Biochemist: The target is the lipoyl-binding domain of the bovine mitochondrial dihydrolipoyllysine-residue succinyltransferase component of the 2-oxoglutarate dehydrogenase complex.

Target sequence: VITVKTPAFAESVTEGDVRWEKAVGDTVAEDEVVCEIETDKTSVQVPSPANGVIEALLVPDGGKVEGGTPLFTLR

Starting nanobody, numbered sequentially: DVQLVESGGGLVQAGGSLRLSCAASGFTIDDYNTYWGRQAPGKGREWVSGISRGSIDTAYASSVKGRFTISRDNAKNTLYLQMNNLKPEDTALYYCAKMESRSSPLKLYWGQGTQVTVSS

In silico complex, binder last:
Amino acid sequence: VITVKTPAFAESVTEGDVRWEKAVGDTVAEDEVVCEIETDKTSVQVPSPANGVIEALLVPDGGKVEGGTPLFTLR
Amino acid sequence: DVQLVESGGGLVQAGGSLRLSCAASGFTIDDYNTYWGRQAPGKGREWVSGISRGSIDTAYASSVKGRFTISRDNAKNTLYLQMNNLKPEDTALYYCAKMESRSSPLKLYWGQGTQVTVSS
């Protein structure tokens, strides 16, 4: 089980809103975008680090996160 | 039918603590990802904390990390939010939520809310 965390943002960005592209139970491939983090400046795409199945979404759609906040788990 | 009923809110001095409860009925709370959110006056609803189904993983918004703890009591089918070191900016209507479907993260079922007011 892999826990995927919010990537570090650019220097001027402290937080962003999560927008989910996948749901619990979805099969994803390595590098497939699972969610986007909408910031004041840009969207940051969060890819899956491996092939797997989405086990849990820890932050709901629209949740505000900063770098390092756990986002989802992958099996 | 599915219901989420929040309680435990109130007026508290800055630096104080409250524990919010969210009693679930119509479903088993541990089977779903569940969340706390809040809405301050004049602002949109913001996510506060989440706990995975099976209570394996938790996550917190940066503004509350280290002060708030999400937990569940499965025997009582209840979600909790322990709030410590409360600040005036924590003043909001607090809601619990669950995912409407285990496969659909975009749809949340929200409770009615419980008011938390933190005075300086």

Structural biologist: All structures and binding outcomes here come from computed models of the complex, not from measurements.

Biochemist: In the first trial, what's the likely effect of changing the binder's asparagine 33 to alanine and arginine 102 to proline?

Structural biologist: Likely no real change, so the starting design remains the parent, the best so far. Both positions only graze the target, near its Leu57 and Val24, before and after.

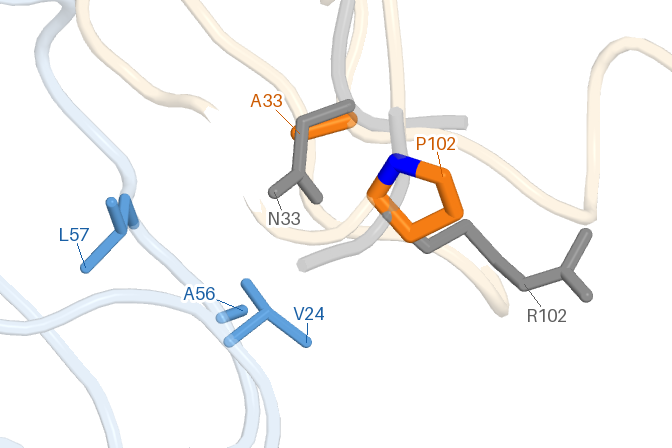
Asparagine 33 to alanine and arginine 102 to proline, with old side chains gray, new ones orange, and target Val24, Ala56 and Leu57 blue. Only one of the repeated predictions is pictured each time, with dashes for its possible hydrogen bonds; the text follows the consensus of the predictions, so the two can differ.

Biochemist: Describe the change in predicted affinity from isoleucine 29 to phenylalanine, aspartate 57 to valine and threonine 58 to alanine.

Structural biologist: Predicted affinity rises sharply, making this the parent. In CDR2, Asp57 rested against target Leu58; Val57 also reaches target Pro70 and Thr73. That largely nonpolar patch plausibly prefers valine to a carboxylate. Binder position 29 makes no steady contact and 58 hardly any, but no substitution is isolated.

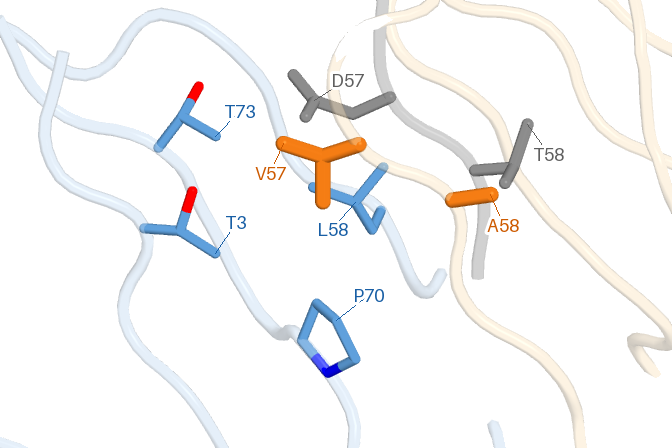
Aspartate 57 to valine and threonine 58 to alanine, near target Leu58, Pro70 and Thr73.

Biochemist: Would glycine 54 to serine with arginine 102 to leucine hurt the binder's grip?

Structural biologist: No, predicted binding holds steady, and the parent stays. Position 54 remains off the interface, and in CDR3 leucine lies against target Val24 as arginine did.

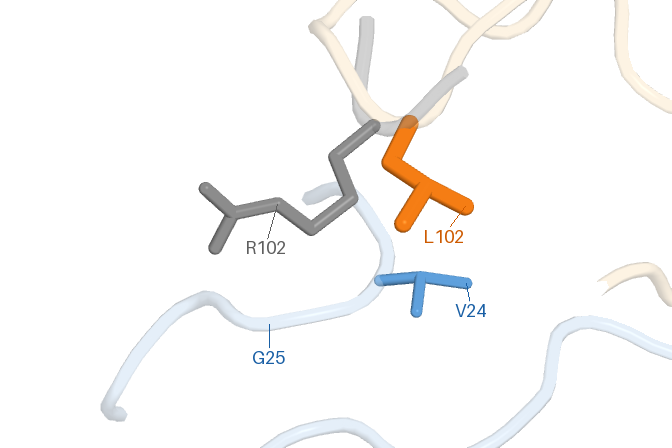
Arginine 102 to leucine, beside target Val24 and Gly25.

Biochemist: What's the likely effect of asparagine 33 to alanine, valine 57 to aspartate and methionine 99 to glycine?

Structural biologist: Likely a loss in binding. Asp57 hydrogen-bonds to target Thr3 but gives up target Pro70, while Ala33 and Gly99 lose packing against target Ala56 and Val24, respectively. Any of these could contribute.

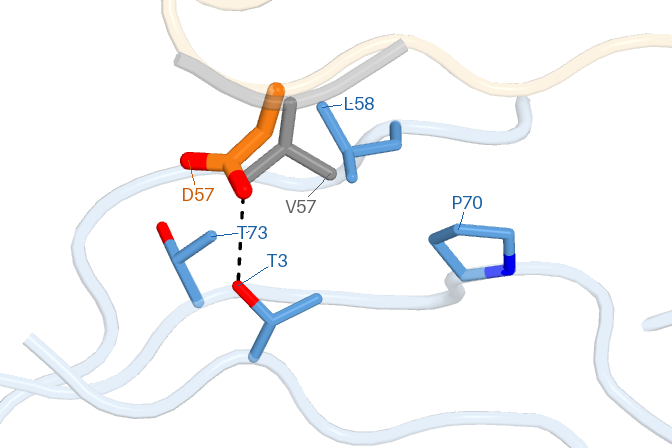
Valine 57 to aspartate, among target Thr3, Leu58, Pro70 and Thr73.

Biochemist: How does predicted affinity respond to asparagine 33 to valine, tyrosine 35 to leucine and alanine 58 to tryptophan?

Structural biologist: It falls steeply, and the binder cannot be placed reliably. In the parent's CDR1, Tyr35 hydrogen-bonds to the target's Leu57 backbone and touches its Leu58 and Pro60. A leucine side chain cannot make that bond, and tryptophan may crowd CDR2, but both explanations are inferences.

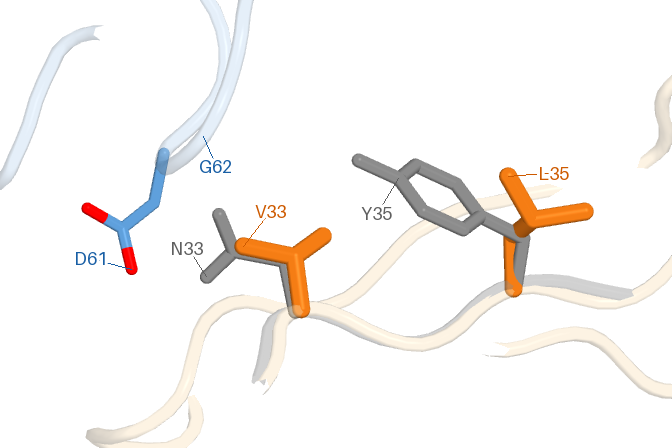
Asparagine 33 to valine and tyrosine 35 to leucine, with the old binder overlaid on the new pose near target Asp61 and Gly62.

Biochemist: Would serine 52 to leucine hurt the grip?

Structural biologist: Yes, it is predicted to weaken binding. This CDR2 serine only brushed target Leu58. Leucine packs against it, but other binder residues lose contacts with target Ala56, Pro70 and Thr73, suggesting that the bulk displaces its neighbours.

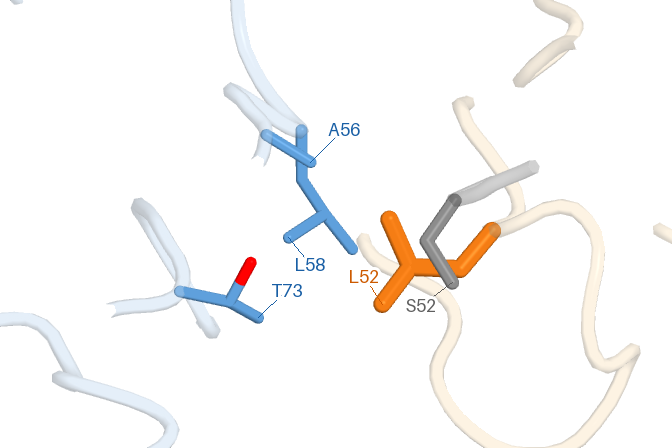
Serine 52 to leucine, near target Ala56, Leu58 and Thr73.

Biochemist: What's the likely effect of serine 103 to glycine?

Structural biologist: Likely no real change, so it isn't kept. A faint touch on target Ala23 disappears, and nearby CDR3 contacts reshuffle.

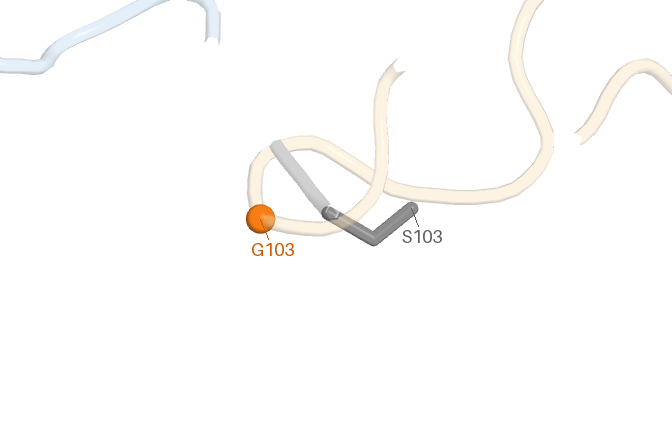
Serine 103 to glycine, with no target residue close enough to draw.

Biochemist: Describe the change in predicted affinity from methionine 99 to alanine and leucine 106 to arginine.

Structural biologist: Predicted affinity falls. Ala99 loses target Val24. Leu106 lay against target Leu57 and Pro60; Arg106 instead forms a salt bridge with target Glu21 and hydrogen-bonds to the target's Trp20 backbone, though close to its positively charged Arg19. Either substitution could be responsible.

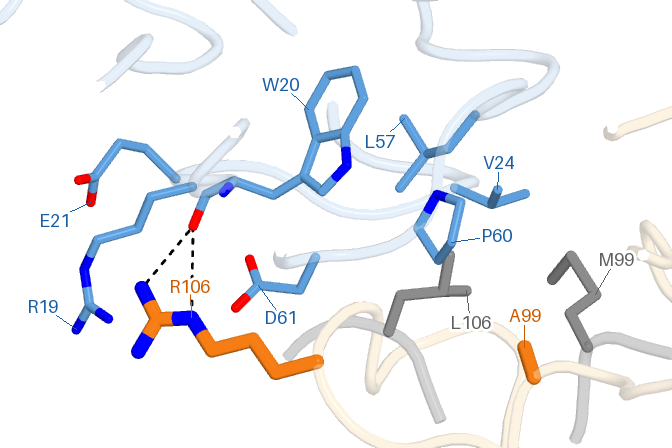
Methionine 99 to alanine and leucine 106 to arginine, with target Arg19, Trp20, Glu21 and Val24.

Biochemist: Would arginine 102 to leucine, serine 103 to glycine and leucine 106 to arginine hurt the grip?

Structural biologist: No, they are predicted to improve it, and all three carry forward. Arg106 makes the same polar contacts, Leu102 only skims target Val24, and Met99 shifts to target Leu57. The first two substitutions looked neutral earlier, which hints that Arg106 helps and Ala99 caused the previous loss.

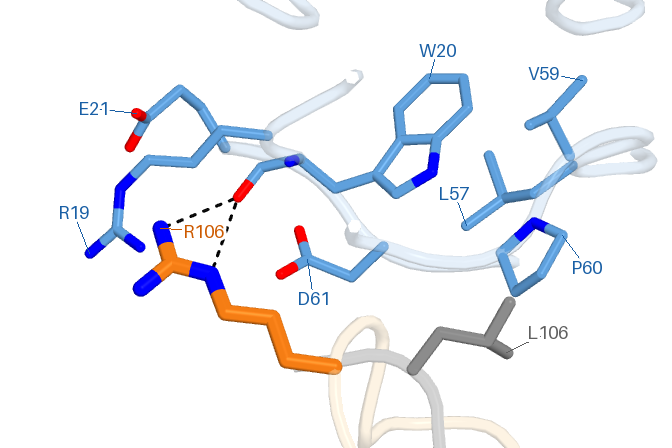
Leucine 106 to arginine, near target Arg19, Trp20, Glu21 and Asp61.

Biochemist: What's the likely effect of methionine 99 to leucine?

Structural biologist: Likely a gain in binding, giving a new parent. The contacts don't explain it: this CDR3 residue gives up packing against target Leu57 and merely grazes target Val24.

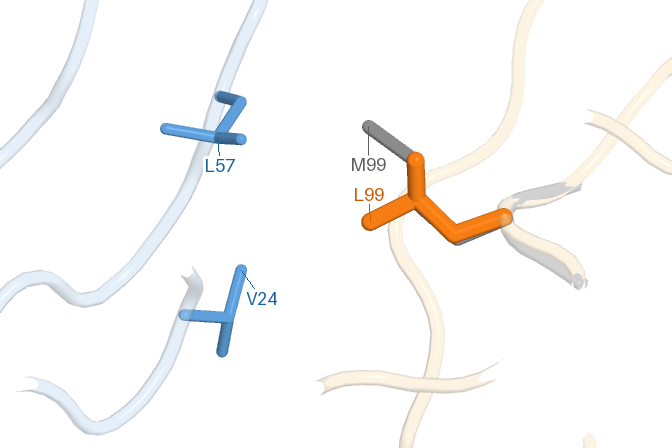
Methionine 99 to leucine, with target Val24 and Leu57.

Biochemist: What happens to predicted affinity with arginine 53 to glycine?

Structural biologist: It holds steady, and the parent stays. Neither residue makes a lasting target contact from this CDR2 position.

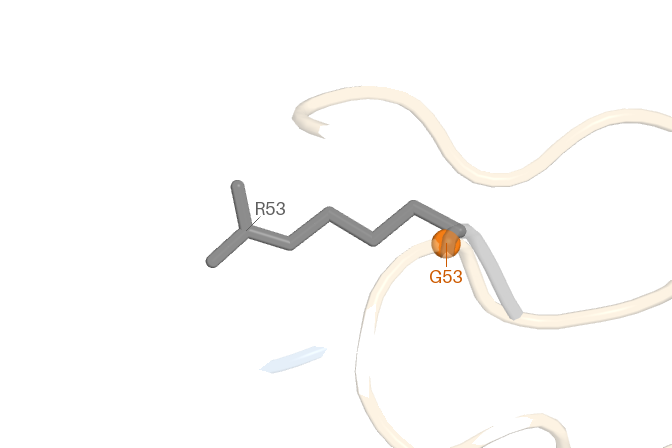
Arginine 53 to glycine, with no target residue close enough to draw.

Biochemist: Would isoleucine 51 to leucine, valine 57 to tyrosine and leucine 108 to glycine hurt the grip?

Structural biologist: Yes, predicted binding weakens greatly, with no dependable arrangement of the complex. Ile51 hardly touched the target, but tyrosine may be too large for Val57's patch, and glycine removes the side chain that met target Pro60. Their effects can't be separated.

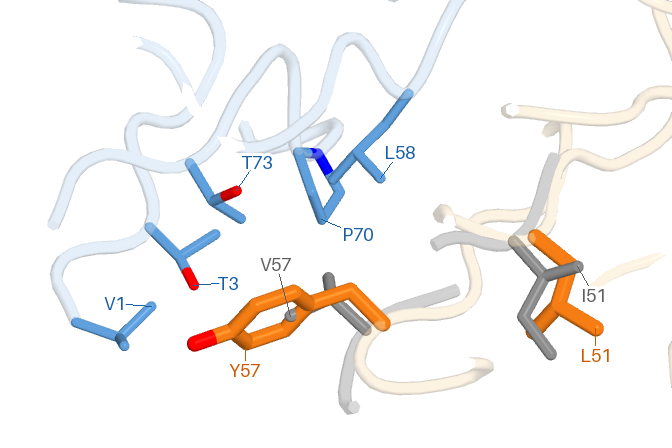
Valine 57 to tyrosine and isoleucine 51 to leucine, with target Leu58, Pro70 and Thr73.

Biochemist: What's the likely effect of valine 57 to aspartate, leucine 102 to arginine and arginine 106 to methionine?

Structural biologist: Likely a large loss in binding. Asp57 again loses target Pro70, and Arg102 leaves target Val24. Met106 packs broadly but lacks arginine's bonds to target Glu21 and Trp20, so both CDR2 and CDR3 may suffer.

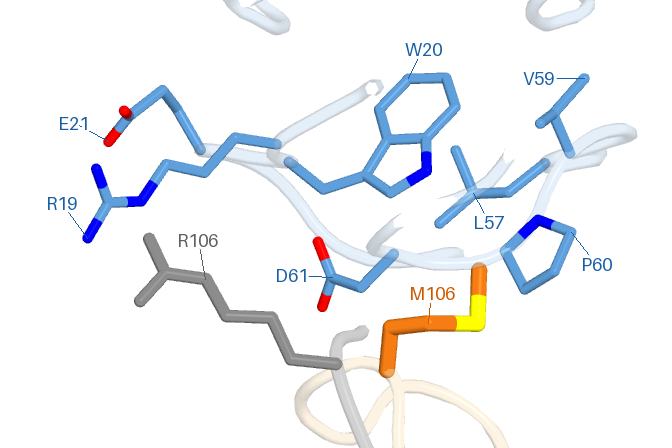
Arginine 106 to methionine, with target Trp20, Glu21, Pro60 and Asp61.

Biochemist: Describe the change in predicted affinity from asparagine 33 to proline, alanine 58 to threonine and arginine 106 to methionine.

Structural biologist: Predicted affinity falls sharply. Pro33 loosens contact with target Ala56, Thr58 stays peripheral, and Met106 again forfeits the salt bridge and hydrogen bond. Two losses sharing Met106 cast suspicion on it, though neither trial isolates it.

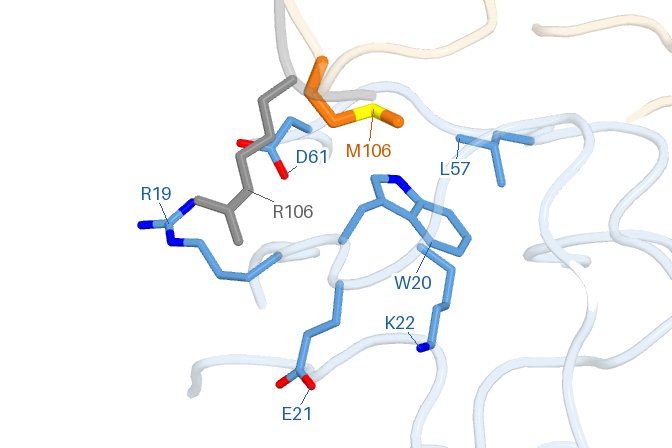
Arginine 106 to methionine, with target Trp20, Glu21, Leu57 and Asp61.

Biochemist: Would asparagine 33 to alanine with threonine 34 to methionine hurt the grip?

Structural biologist: No, modelled binding improves, and this CDR1 pair joins the parent. Ala33 touches target Ala56 less than asparagine did, and position 34 has no steady contact either way, so the contacts leave the gain unexplained.

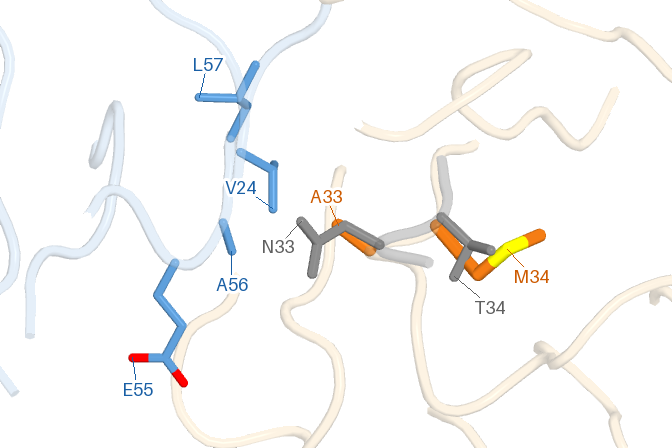
Asparagine 33 to alanine and threonine 34 to methionine, near target Ala56 and Leu57.

Biochemist: What's the likely effect of alanine 58 to leucine and leucine 102 to phenylalanine?

Structural biologist: Likely a large loss in binding. Phe102 loses leucine's contact with target Val24, the binder's new Leu58 only brushes target Pro70, and framework Trp47 parts from target Lys64 and Thr69. Extra bulk at either site may shift the binder.

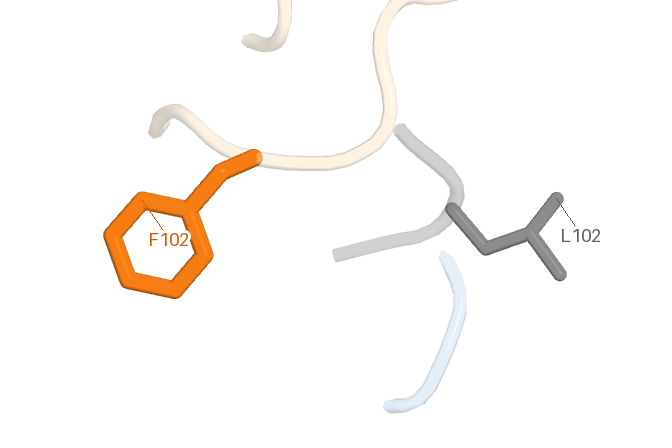
Leucine 102 to phenylalanine, with the old binder overlaid on the new pose and no target residue close enough to draw.

Biochemist: How does predicted affinity change with arginine 53 to glycine and isoleucine 56 to glutamate?

Structural biologist: It rises, and both are kept. Arg53 had grazed target Glu55, but neither new residue steadily contacts the target, so the cause is unclear. Gly53 alone was neutral in an earlier parent, which tentatively points to Glu56 or the pairing.

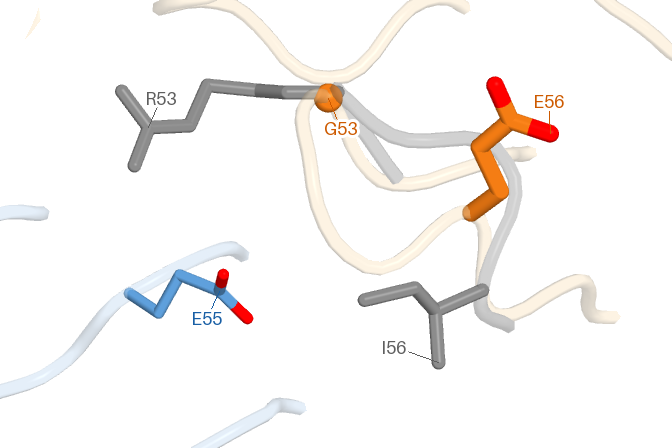
Arginine 53 to glycine and isoleucine 56 to glutamate, with target Glu55.

Biochemist: Would serine 55 to glycine with alanine 58 to serine hurt the grip?

Structural biologist: No, binding is expected to hold steady, and the parent stays. Gly55 loses serine's contact with target Val1 and its hydrogen bond to target Glu55, while Ser58 remains marginal. A new salt bridge from binder Lys65 to target Glu66 may compensate.

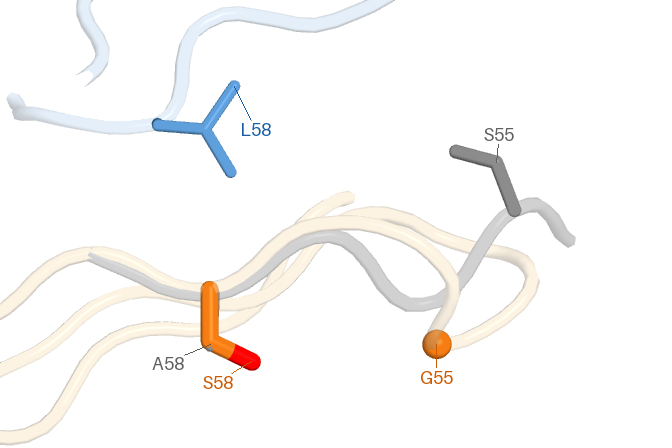
Serine 55 to glycine and alanine 58 to serine, with the old binder overlaid on the new pose near target Leu58.

Biochemist: Which design is best overall?

Structural biologist: The parent that gained Gly53 and Glu56. It also carries Phe29, Ala33, Met34, Val57, Ala58, Leu99, Leu102, Gly103 and Arg106. Its interface is confidently modelled, and its predicted binding is far better than the starting design's.

Final sequence: DVQLVESGGGLVQAGGSLRLSCAASGFTFDDYAMYWGRQAPGKGREWVSGISGGSEVAAYASSVKGRFTISRDNAKNTLYLQMNNLKPEDTALYYCAKLESLGSPRKLYWGQGTQVTVSS

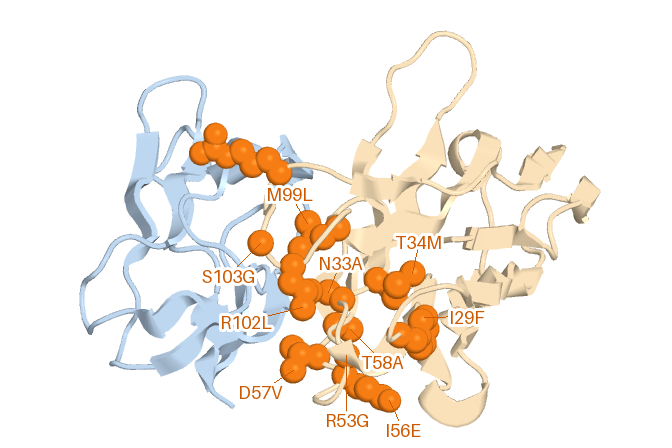
The final complex, with the target pale blue, the binder pale orange and side chains that differ from the start as orange spheres.

Biochemist: What does this target want from a binder?

Structural biologist: The predictions favor aromatic and aliphatic cover for the target's stretch from Leu57 to Pro60. Binder Tyr35 supplies a ring and a hydrogen bond to the backbone, supported by Trp47, a compact Val57 and Leu108. Alongside, they favor leucine at 102 against target Val24, and arginine at 106, which in the final model forms salt bridges with target Glu21 and Asp61. Leucine is preferred at 99, and small residues at 52 and 58.

They disfavor leucine at binder position 52. Less certainly, because these substitutions came in groups, they argue against aspartate or tyrosine at 57, bulk at 58, glycine or alanine at 99, phenylalanine at 102, methionine at 106, and giving up Tyr35 or Leu108.